Client: The target is nucleoside 2-deoxyribosyltransferase: MSKIFIICPVRNASEESNAYIRGYVERLEERGHKVHWPMRDTKQDDPTGGLMVCRDNFEAILAADEVHIFWDPESRGSRFDGGMLFALLRLGYRKKIVFINDVRPTPGKSFENIFLAIAGGFDLSR

The starting antibody Fv is: VH: EVQLVESGGGLVQPGGSLRLSCAASGFTFRTYRMNWVRQAPGKGLEWVGQIKLKLDNYTTHYAESVKGRFTISRDDSKNSLYLQMNSLKTEDTAVYYCAREEPPYGGSDYWGQGTTVTVSS VL: DIVMTQTPLSLSVTPGQPASISCKSSQSLLSYNGNTRLNWVLQKPGQSPQRLIYEASNLASGVPDRFSGSGSGTDFTLKISRVEAEDVGVYYCMQSLEGTTFGQGTKLEIK

The two are predicted to dock like this:
Amino acid sequence: MSKIFIICPVRNASEESNAYIRGYVERLEERGHKVHWPMRDTKQDDPTGGLMVCRDNFEAILAADEVHIFWDPESRGSRFDGGMLFALLRLGYRKKIVFINDVRPTPGKSFENIFLAIAGGFDLSR
Amino acid sequence: EVQLVESGGGLVQPGGSLRLSCAASGFTFRTYRMNWVRQAPGKGLEWVGQIKLKLDNYTTHYAESVKGRFTISRDDSKNSLYLQMNSLKTEDTAVYYCAREEPPYGGSDYWGQGTTVTVSS
Amino acid sequence: DIVMTQTPLSLSVTPGQPASISCKSSQSLLSYNGNTRLNWVLQKPGQSPQRLIYEASNLASGVPDRFSGSGSGTDFTLKISRVEAEDVGVYYCMQSLEGTTFGQGTKLEIK
Repeated sequence: MSKIFIICPVRNASEESNAYIRGYVERLEERGHKVHWPMRDTKQDDPTGGLMVCRDNFEAILAADEVHIFWDPESRGSRFDGGMLFALLRLGYRKKIVFINDVRPTPGKSFENIFLAIAGGFDLSR
Repeated sequence: EVQLVESGGGLVQPGGSLRLSCAASGFTFRTYRMNWVRQAPGKGLEWVGQIKLKLDNYTTHYAESVKGRFTISRDDSKNSLYLQMNSLKTEDTAVYYCAREEPPYGGSDYWGQGTTVTVSS
Repeated sequence: DIVMTQTPLSLSVTPGQPASISCKSSQSLLSYNGNTRLNWVLQKPGQSPQRLIYEASNLASGVPDRFSGSGSGTDFTLKISRVEAEDVGVYYCMQSLEGTTFGQGTKLEIK
């Protein structure tokens, strides 16, 4: 049993991606994992312009043993959550990284390349 | 409660065509990648191909032995998977199974009963 | 293409005794995503295949805990701690990293 945070699009999520992620979350919960899925579990009505959403997601990432990623390069929220995860990993927190869609390396610099390297064993804390 | 039922098998001459169907029920079909797998008489399992999701633009992949002759399609509104087989050869004789693949990478977790294709003169 | 090699191809076991099947891949099955894309499948006589193990070591739902999977990279093992009559059939390893490839199969029989 693990505590799992899902990095995924929320505002620009397609119906198909939401159905896929929902099915994935349900299977994790059937296996006894505790899942934080921001679409479902982070209060999205945020009169602060997003400050509370980001704070709540940070606390959920901090508490998680694993971060599972449905990566959408157009999702600004996912990039922000990725930045928060990066900072925690750099500080020495241990999080298992799992991609749940097909993510390929990109030319040059990208969040894809960073988190693929970390998932492949790169130790960001040193 | 998960069910996969293949149909459309039969006897066909070399060079002929046949279309297999797989009817799915008991799960949200449109969120599962689907595979075709075959088994020649007395032989092991051989993967035929895969079709991905609408969110993947229904991308397909095939084993080299069937490329250019076989086409996989799906109709998510009918919970149905299809295999169009053209230019059939005697070595295509097999039981054909449809199988769903558990997301994201759990492999084929449910298989149908299979449908038999016999290619002979 | 990823080649999957199983040993042994045939196994005859006295009931209650352990059994072990080896599977080797021609390249690592560790994906970019950190998952090992190796599964074990059983086909009982006259039946369709059924999944036993996914991601090298996870038991599929409803599979008895006398089955276990281990291994990483290119070398994998399926173990049955105590073989029962219902375990007869053909065992396949399969990779799902690039397309799908099955091993040759291992026929398990009771002697």

What does the site look like?

Consultant: With each chain numbered sequentially, the target offers a helical face carrying E16, A19, Y20, Y24, R27 and R31, beside a strand and loop running from I97 to P105. The heavy chain covers the helical face and reaches target D102, while light CDR1 rests on target F99 and P105. None of these antibodies has been made or assayed; structures and binding effects alike are computed.

Client: What does heavy T31I + heavy K54Y + light N33Q do?

Consultant: Predicted binding is about the same, so the start remains our template, the design that further edits build on. Heavy I31 still lies against target A19 and Y20, and heavy Y54 against target E16. Light Q33 adds a hydrogen bond to the target V103 backbone, without a net benefit in this combination.

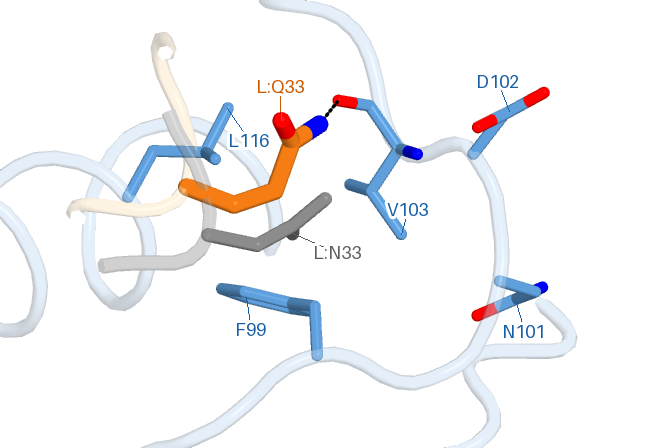
Light N33Q near target F99, D102 and V103, with the old side chain gray, the new one orange and target residues blue. These views use one predicted model apiece and draw its polar contacts as dashes; a bond that most other predictions lack is treated as absent in the text.

Client: And heavy P103T, in CDR3?

Consultant: It leaves predicted binding essentially unchanged. Proline rests against target Y20 and R27, whereas threonine hydrogen-bonds to Y20, plausibly an even trade. The template keeps proline.

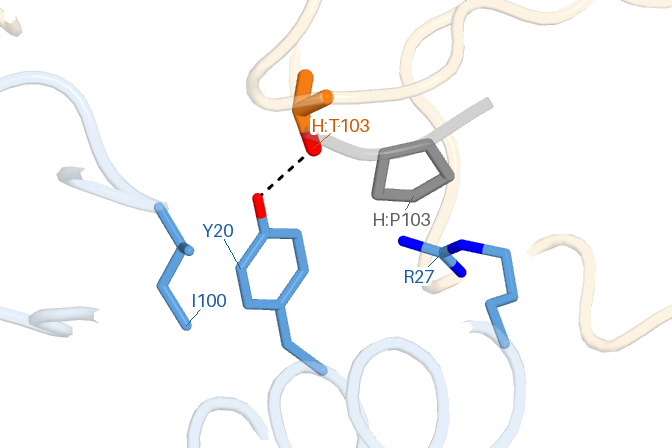
Heavy P103T beside target Y20, R27 and I100.

Client: What about heavy T31L + heavy L55N?

Consultant: Predicted binding is far weaker, and no reliable bound arrangement emerges. In the template, heavy T31 touches target A19 and Y20, and heavy L55 touches target E16 and Y20. A short, polar asparagine may cover that patch poorly, but either edit could be responsible.

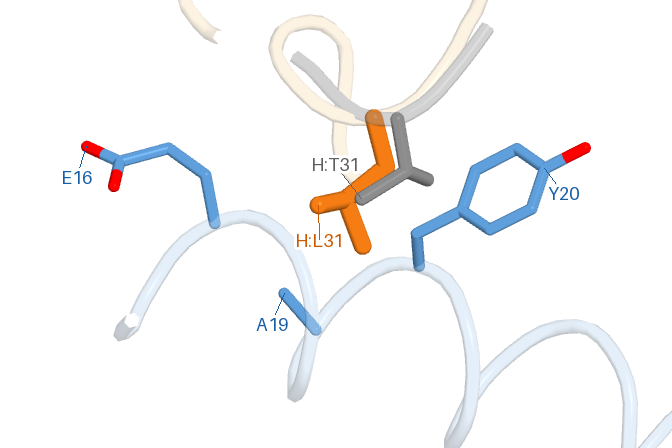
Heavy T31L laid onto the template's pose, near target E16, A19 and Y20.

Client: How does light N33Q fare alone?

Consultant: Predicted binding is stronger, and this becomes the template. Glutamine keeps the contact with target F99 and adds hydrogen bonds to target D102 and the V103 backbone. Its extra methylene probably brings the amide within reach of that loop.

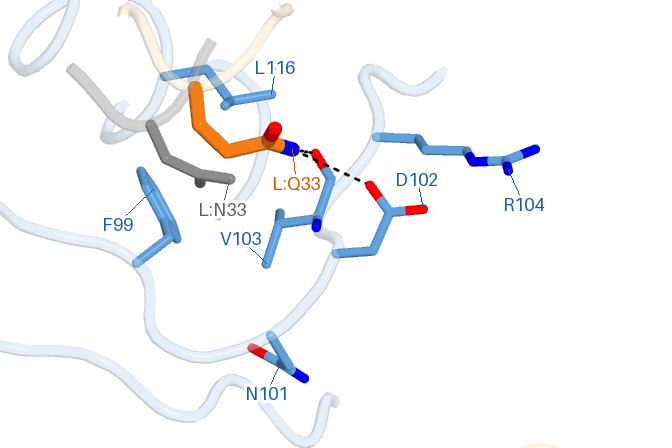
Light N33Q among target F99, N101, D102 and V103.

Client: What about light N35R, also in CDR1?

Consultant: That design has far weaker predicted binding and is set aside. The asparagine has no consistent partner, while arginine bonds to the target F99 backbone. Heavy P103 also exchanges its packing against target R27 for a backbone hydrogen bond. These contacts do not explain so large a loss.

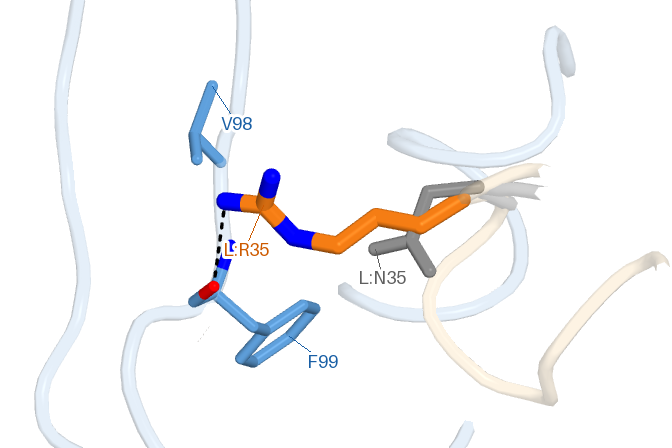
Light N35R beside target V98 and F99.

Client: And heavy R33K + heavy E102Q + heavy P103N?

Consultant: Binding is predicted to be far weaker, so the template stands. Heavy position 33 has no regular contact either way, and heavy N103 still meets target Y20 and R27. Neutral heavy Q102, however, loses the salt bridge to target R31 and only grazes R27. Removing an acid beside two arginines is a likely cause, though it is not isolated.

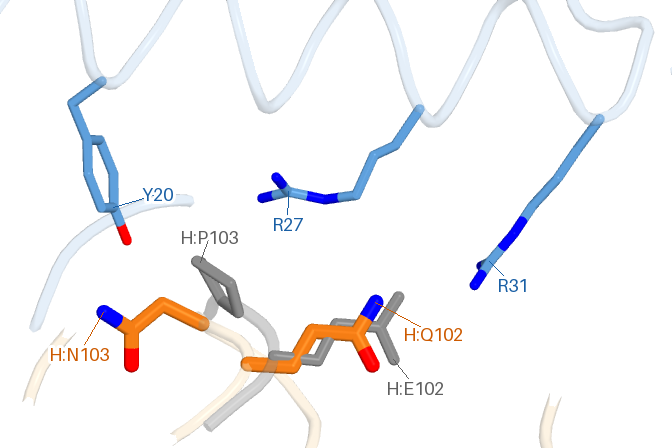
Heavy P103N + heavy E102Q with target Y20, R27 and R31.

Client: What happens with heavy T31I + heavy D56E?

Consultant: The pair gives stronger predicted binding, and both edits enter the template. Isoleucine sits on target A19 and Y20 as threonine does, and may suit their nonpolar surfaces better. Neither acid at heavy 56 holds a contact. Target E16 switches its salt bridge from heavy K54 to heavy R30, and light Q33 loses its bond to target D102. Neither edit can take sole credit.

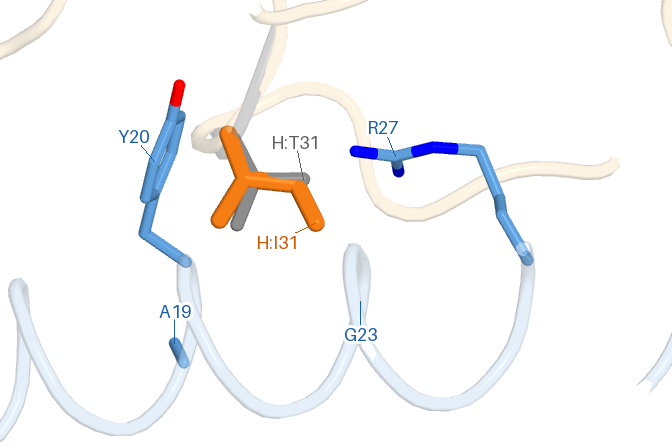
Heavy T31I near target A19, Y20, G23 and R27.

Client: And heavy I31L?

Consultant: Predicted binding is weaker, so isoleucine stays. Leucine touches the same target A19 and Y20, but heavy Y105 loses its packing and hydrogen bond at target F99. Threonine and isoleucine both branch next to the backbone, and leucine's different shape may shift how the antibody sits.

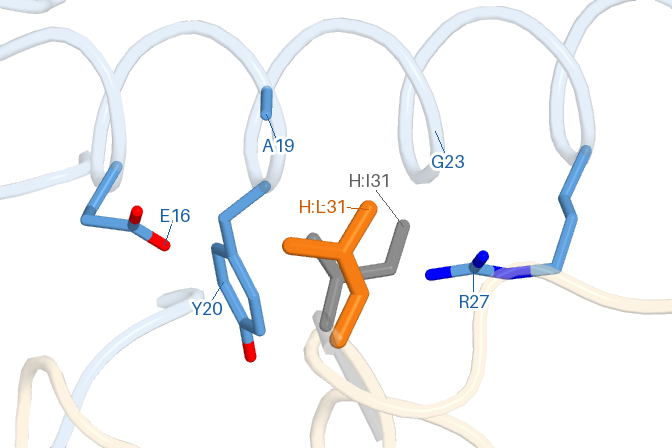
Heavy I31L near target E16, A19, Y20 and G23.

Client: What does light N35R do on this template?

Consultant: There is little change in predicted binding, and the edit is not kept. Arginine only brushes target V98 and F99. Salt bridges form from heavy R33 to target D102 and from heavy E102 to target R27, perhaps offset by other heavy-chain contacts lost at target R27 and F99.

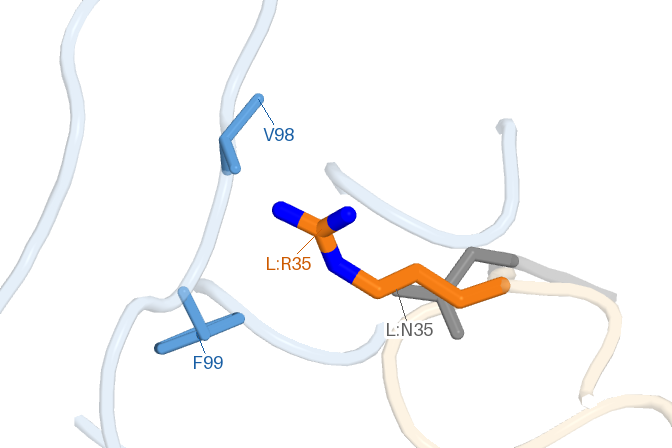
Light N35R with target V98 and F99.

Client: How about heavy L55Q, in CDR2?

Consultant: Far weaker binding is predicted, with no dependable placement on the target, so leucine remains. It lies against target Y20 and E16, and a polar amide is probably a poor substitute for that hydrocarbon surface. This also fits the design containing heavy L55N.

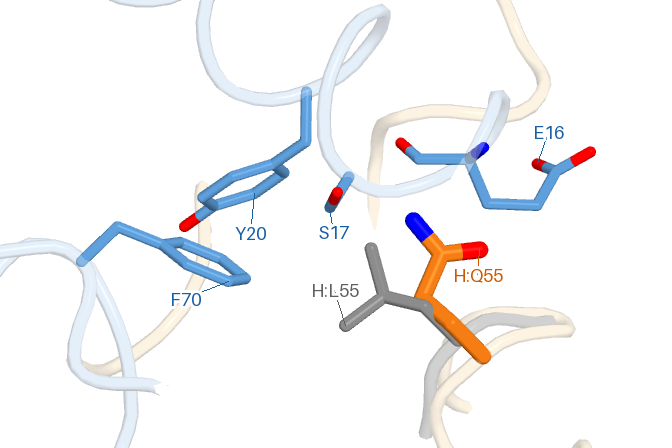
Heavy L55Q laid onto the template's pose, near target E16, S17, Y20 and F70.

Client: And heavy Y32K + heavy E102P + light Y54T?

Consultant: Predicted binding is far weaker and the complex is uncertain, so the template holds. There, heavy Y32 hydrogen-bonds to target R27, heavy E102 pairs with target R31, and the framework residue light Y54 skims R31. Adding a positive charge and removing a negative one probably suits these arginines badly.

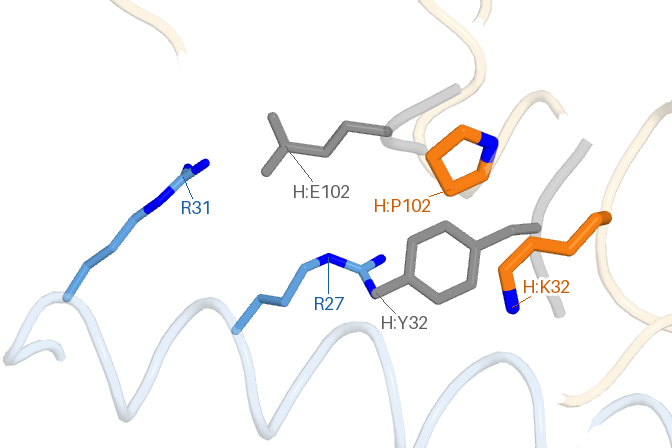
Heavy E102P + heavy Y32K beside target R27 and R31.

Client: What about heavy P104G + heavy Y105V + light N35R?

Consultant: This design has stronger predicted binding and becomes the template. Heavy position 104 gives up packing on target Y24 and I100 for a backbone hydrogen bond to Y20. Heavy position 105 leaves target F99, with valine just grazing R31. Light R35, unlike the uninvolved asparagine, lies against target Y24 and V98 and hydrogen-bonds to Y24 and the F99 backbone. The smaller CDR3 residues may make room for arginine, which would explain why it does not help alone, but the gain belongs to the combination.

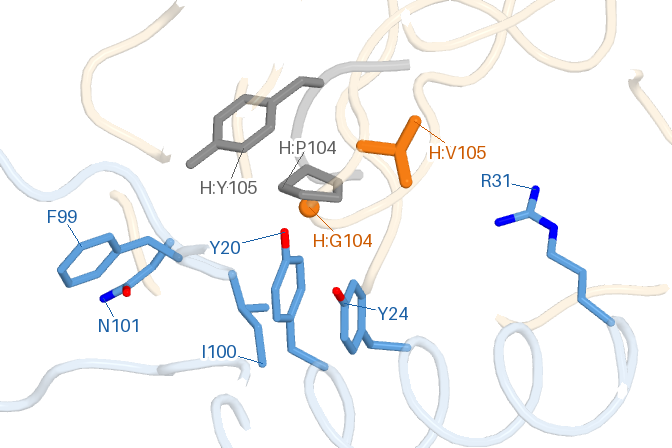
Heavy P104G + heavy Y105V among target Y20, Y24, R31, F99 and I100.

Client: And heavy P103Y?

Consultant: It makes predicted binding far weaker, so proline stays. Tyrosine keeps contact with target Y20 and reaches N101 and the D102 backbone, while light Q33 loses a backbone hydrogen bond to target F99. The large ring may displace its neighbors, though the contacts hardly account for the size of the drop.

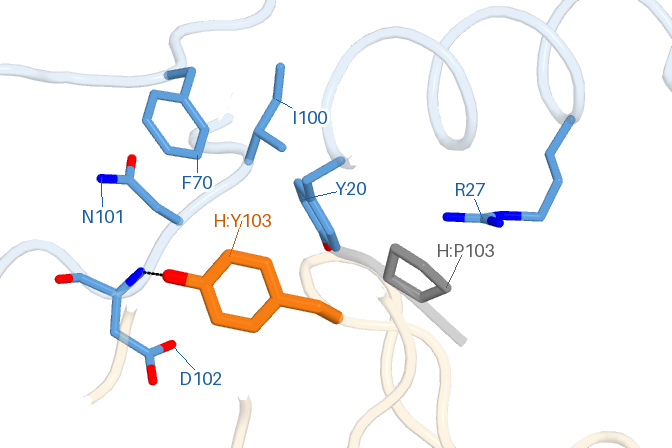
Heavy P103Y near target Y20, N101 and D102.

Client: What does heavy Y32W + heavy K52D + light Y54Q do?

Consultant: Predicted binding is far weaker, and none is kept. Heavy W32 makes fuller contact with target R27, but heavy D52 loses lysine's salt bridge to target D102. Light Q54 loses the packing and hydrogen bond that tyrosine now makes with target R31. Either loss could matter.

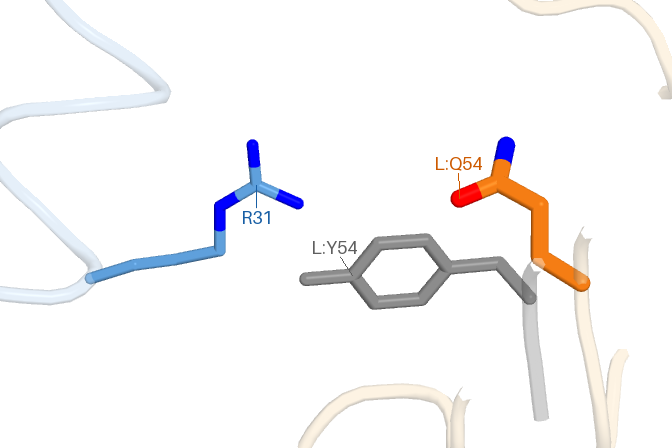
Light Y54Q beside target R31.

Client: And heavy R33Y + heavy L55R + heavy G104I?

Consultant: The prediction is far weaker binding, with no trustworthy pose, so the template is unchanged. The edits remove the heavy R33 salt bridge to target D102, replace the leucine against target E16, and add bulk where glycine's backbone bonds to target Y20. Their effects cannot be separated.

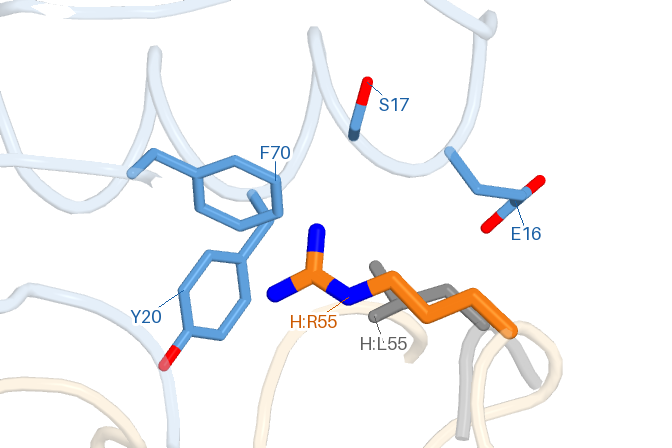
Heavy L55R laid onto the template's pose, near target E16, S17, Y20 and F70.

Client: Which design is best overall?

Consultant: The one carrying heavy T31I + heavy D56E + heavy P104G + heavy Y105V + light N33Q + light N35R. Its predicted binding is far stronger than the start's, and its interface is confidently modelled. Its sequence is: VH: EVQLVESGGGLVQPGGSLRLSCAASGFTFRIYRMNWVRQAPGKGLEWVGQIKLKLENYTTHYAESVKGRFTISRDDSKNSLYLQMNSLKTEDTAVYYCAREEPGVGGSDYWGQGTTVTVSS VL: DIVMTQTPLSLSVTPGQPASISCKSSQSLLSYQGRTRLNWVLQKPGQSPQRLIYEASNLASGVPDRFSGSGSGTDFTLKISRVEAEDVGVYYCMQSLEGTTFGQGTKLEIK

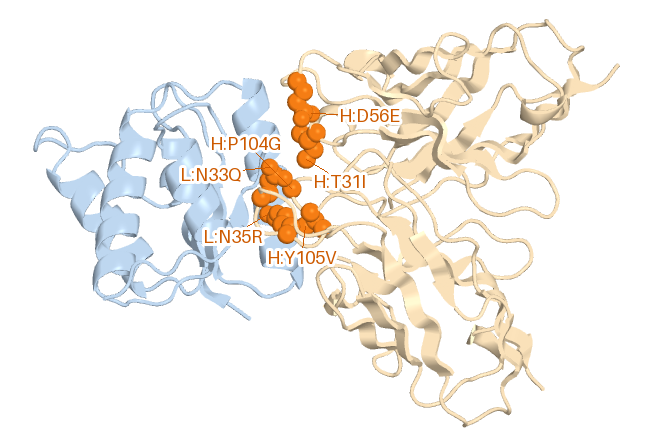
The final complex, with the target pale blue, the antibody pale orange and side chains that differ from the start as orange spheres.

Client: So what does this target want from a binder?

Consultant: The predictions favor nonpolar cover around target E16, A19 and Y20, from isoleucine at heavy 31, leucines at heavy 53 and 55, and a compact residue such as proline at heavy 103. Around that patch they favor complementary charges: heavy E102 for target R27 and R31, heavy R33 and K52 for target D102, and heavy R30 for target E15 and E16. Light Y54 adds a ring against target R31. Along the target's strand and loop, they favor long hydrogen-bonding side chains: light Q33, and light R35 when paired with small residues at heavy 104 and 105.

They disfavor polar residues at heavy 55, leucine at heavy 31, tyrosine at heavy 103, and combinations that strip the target's charged residues of their partners.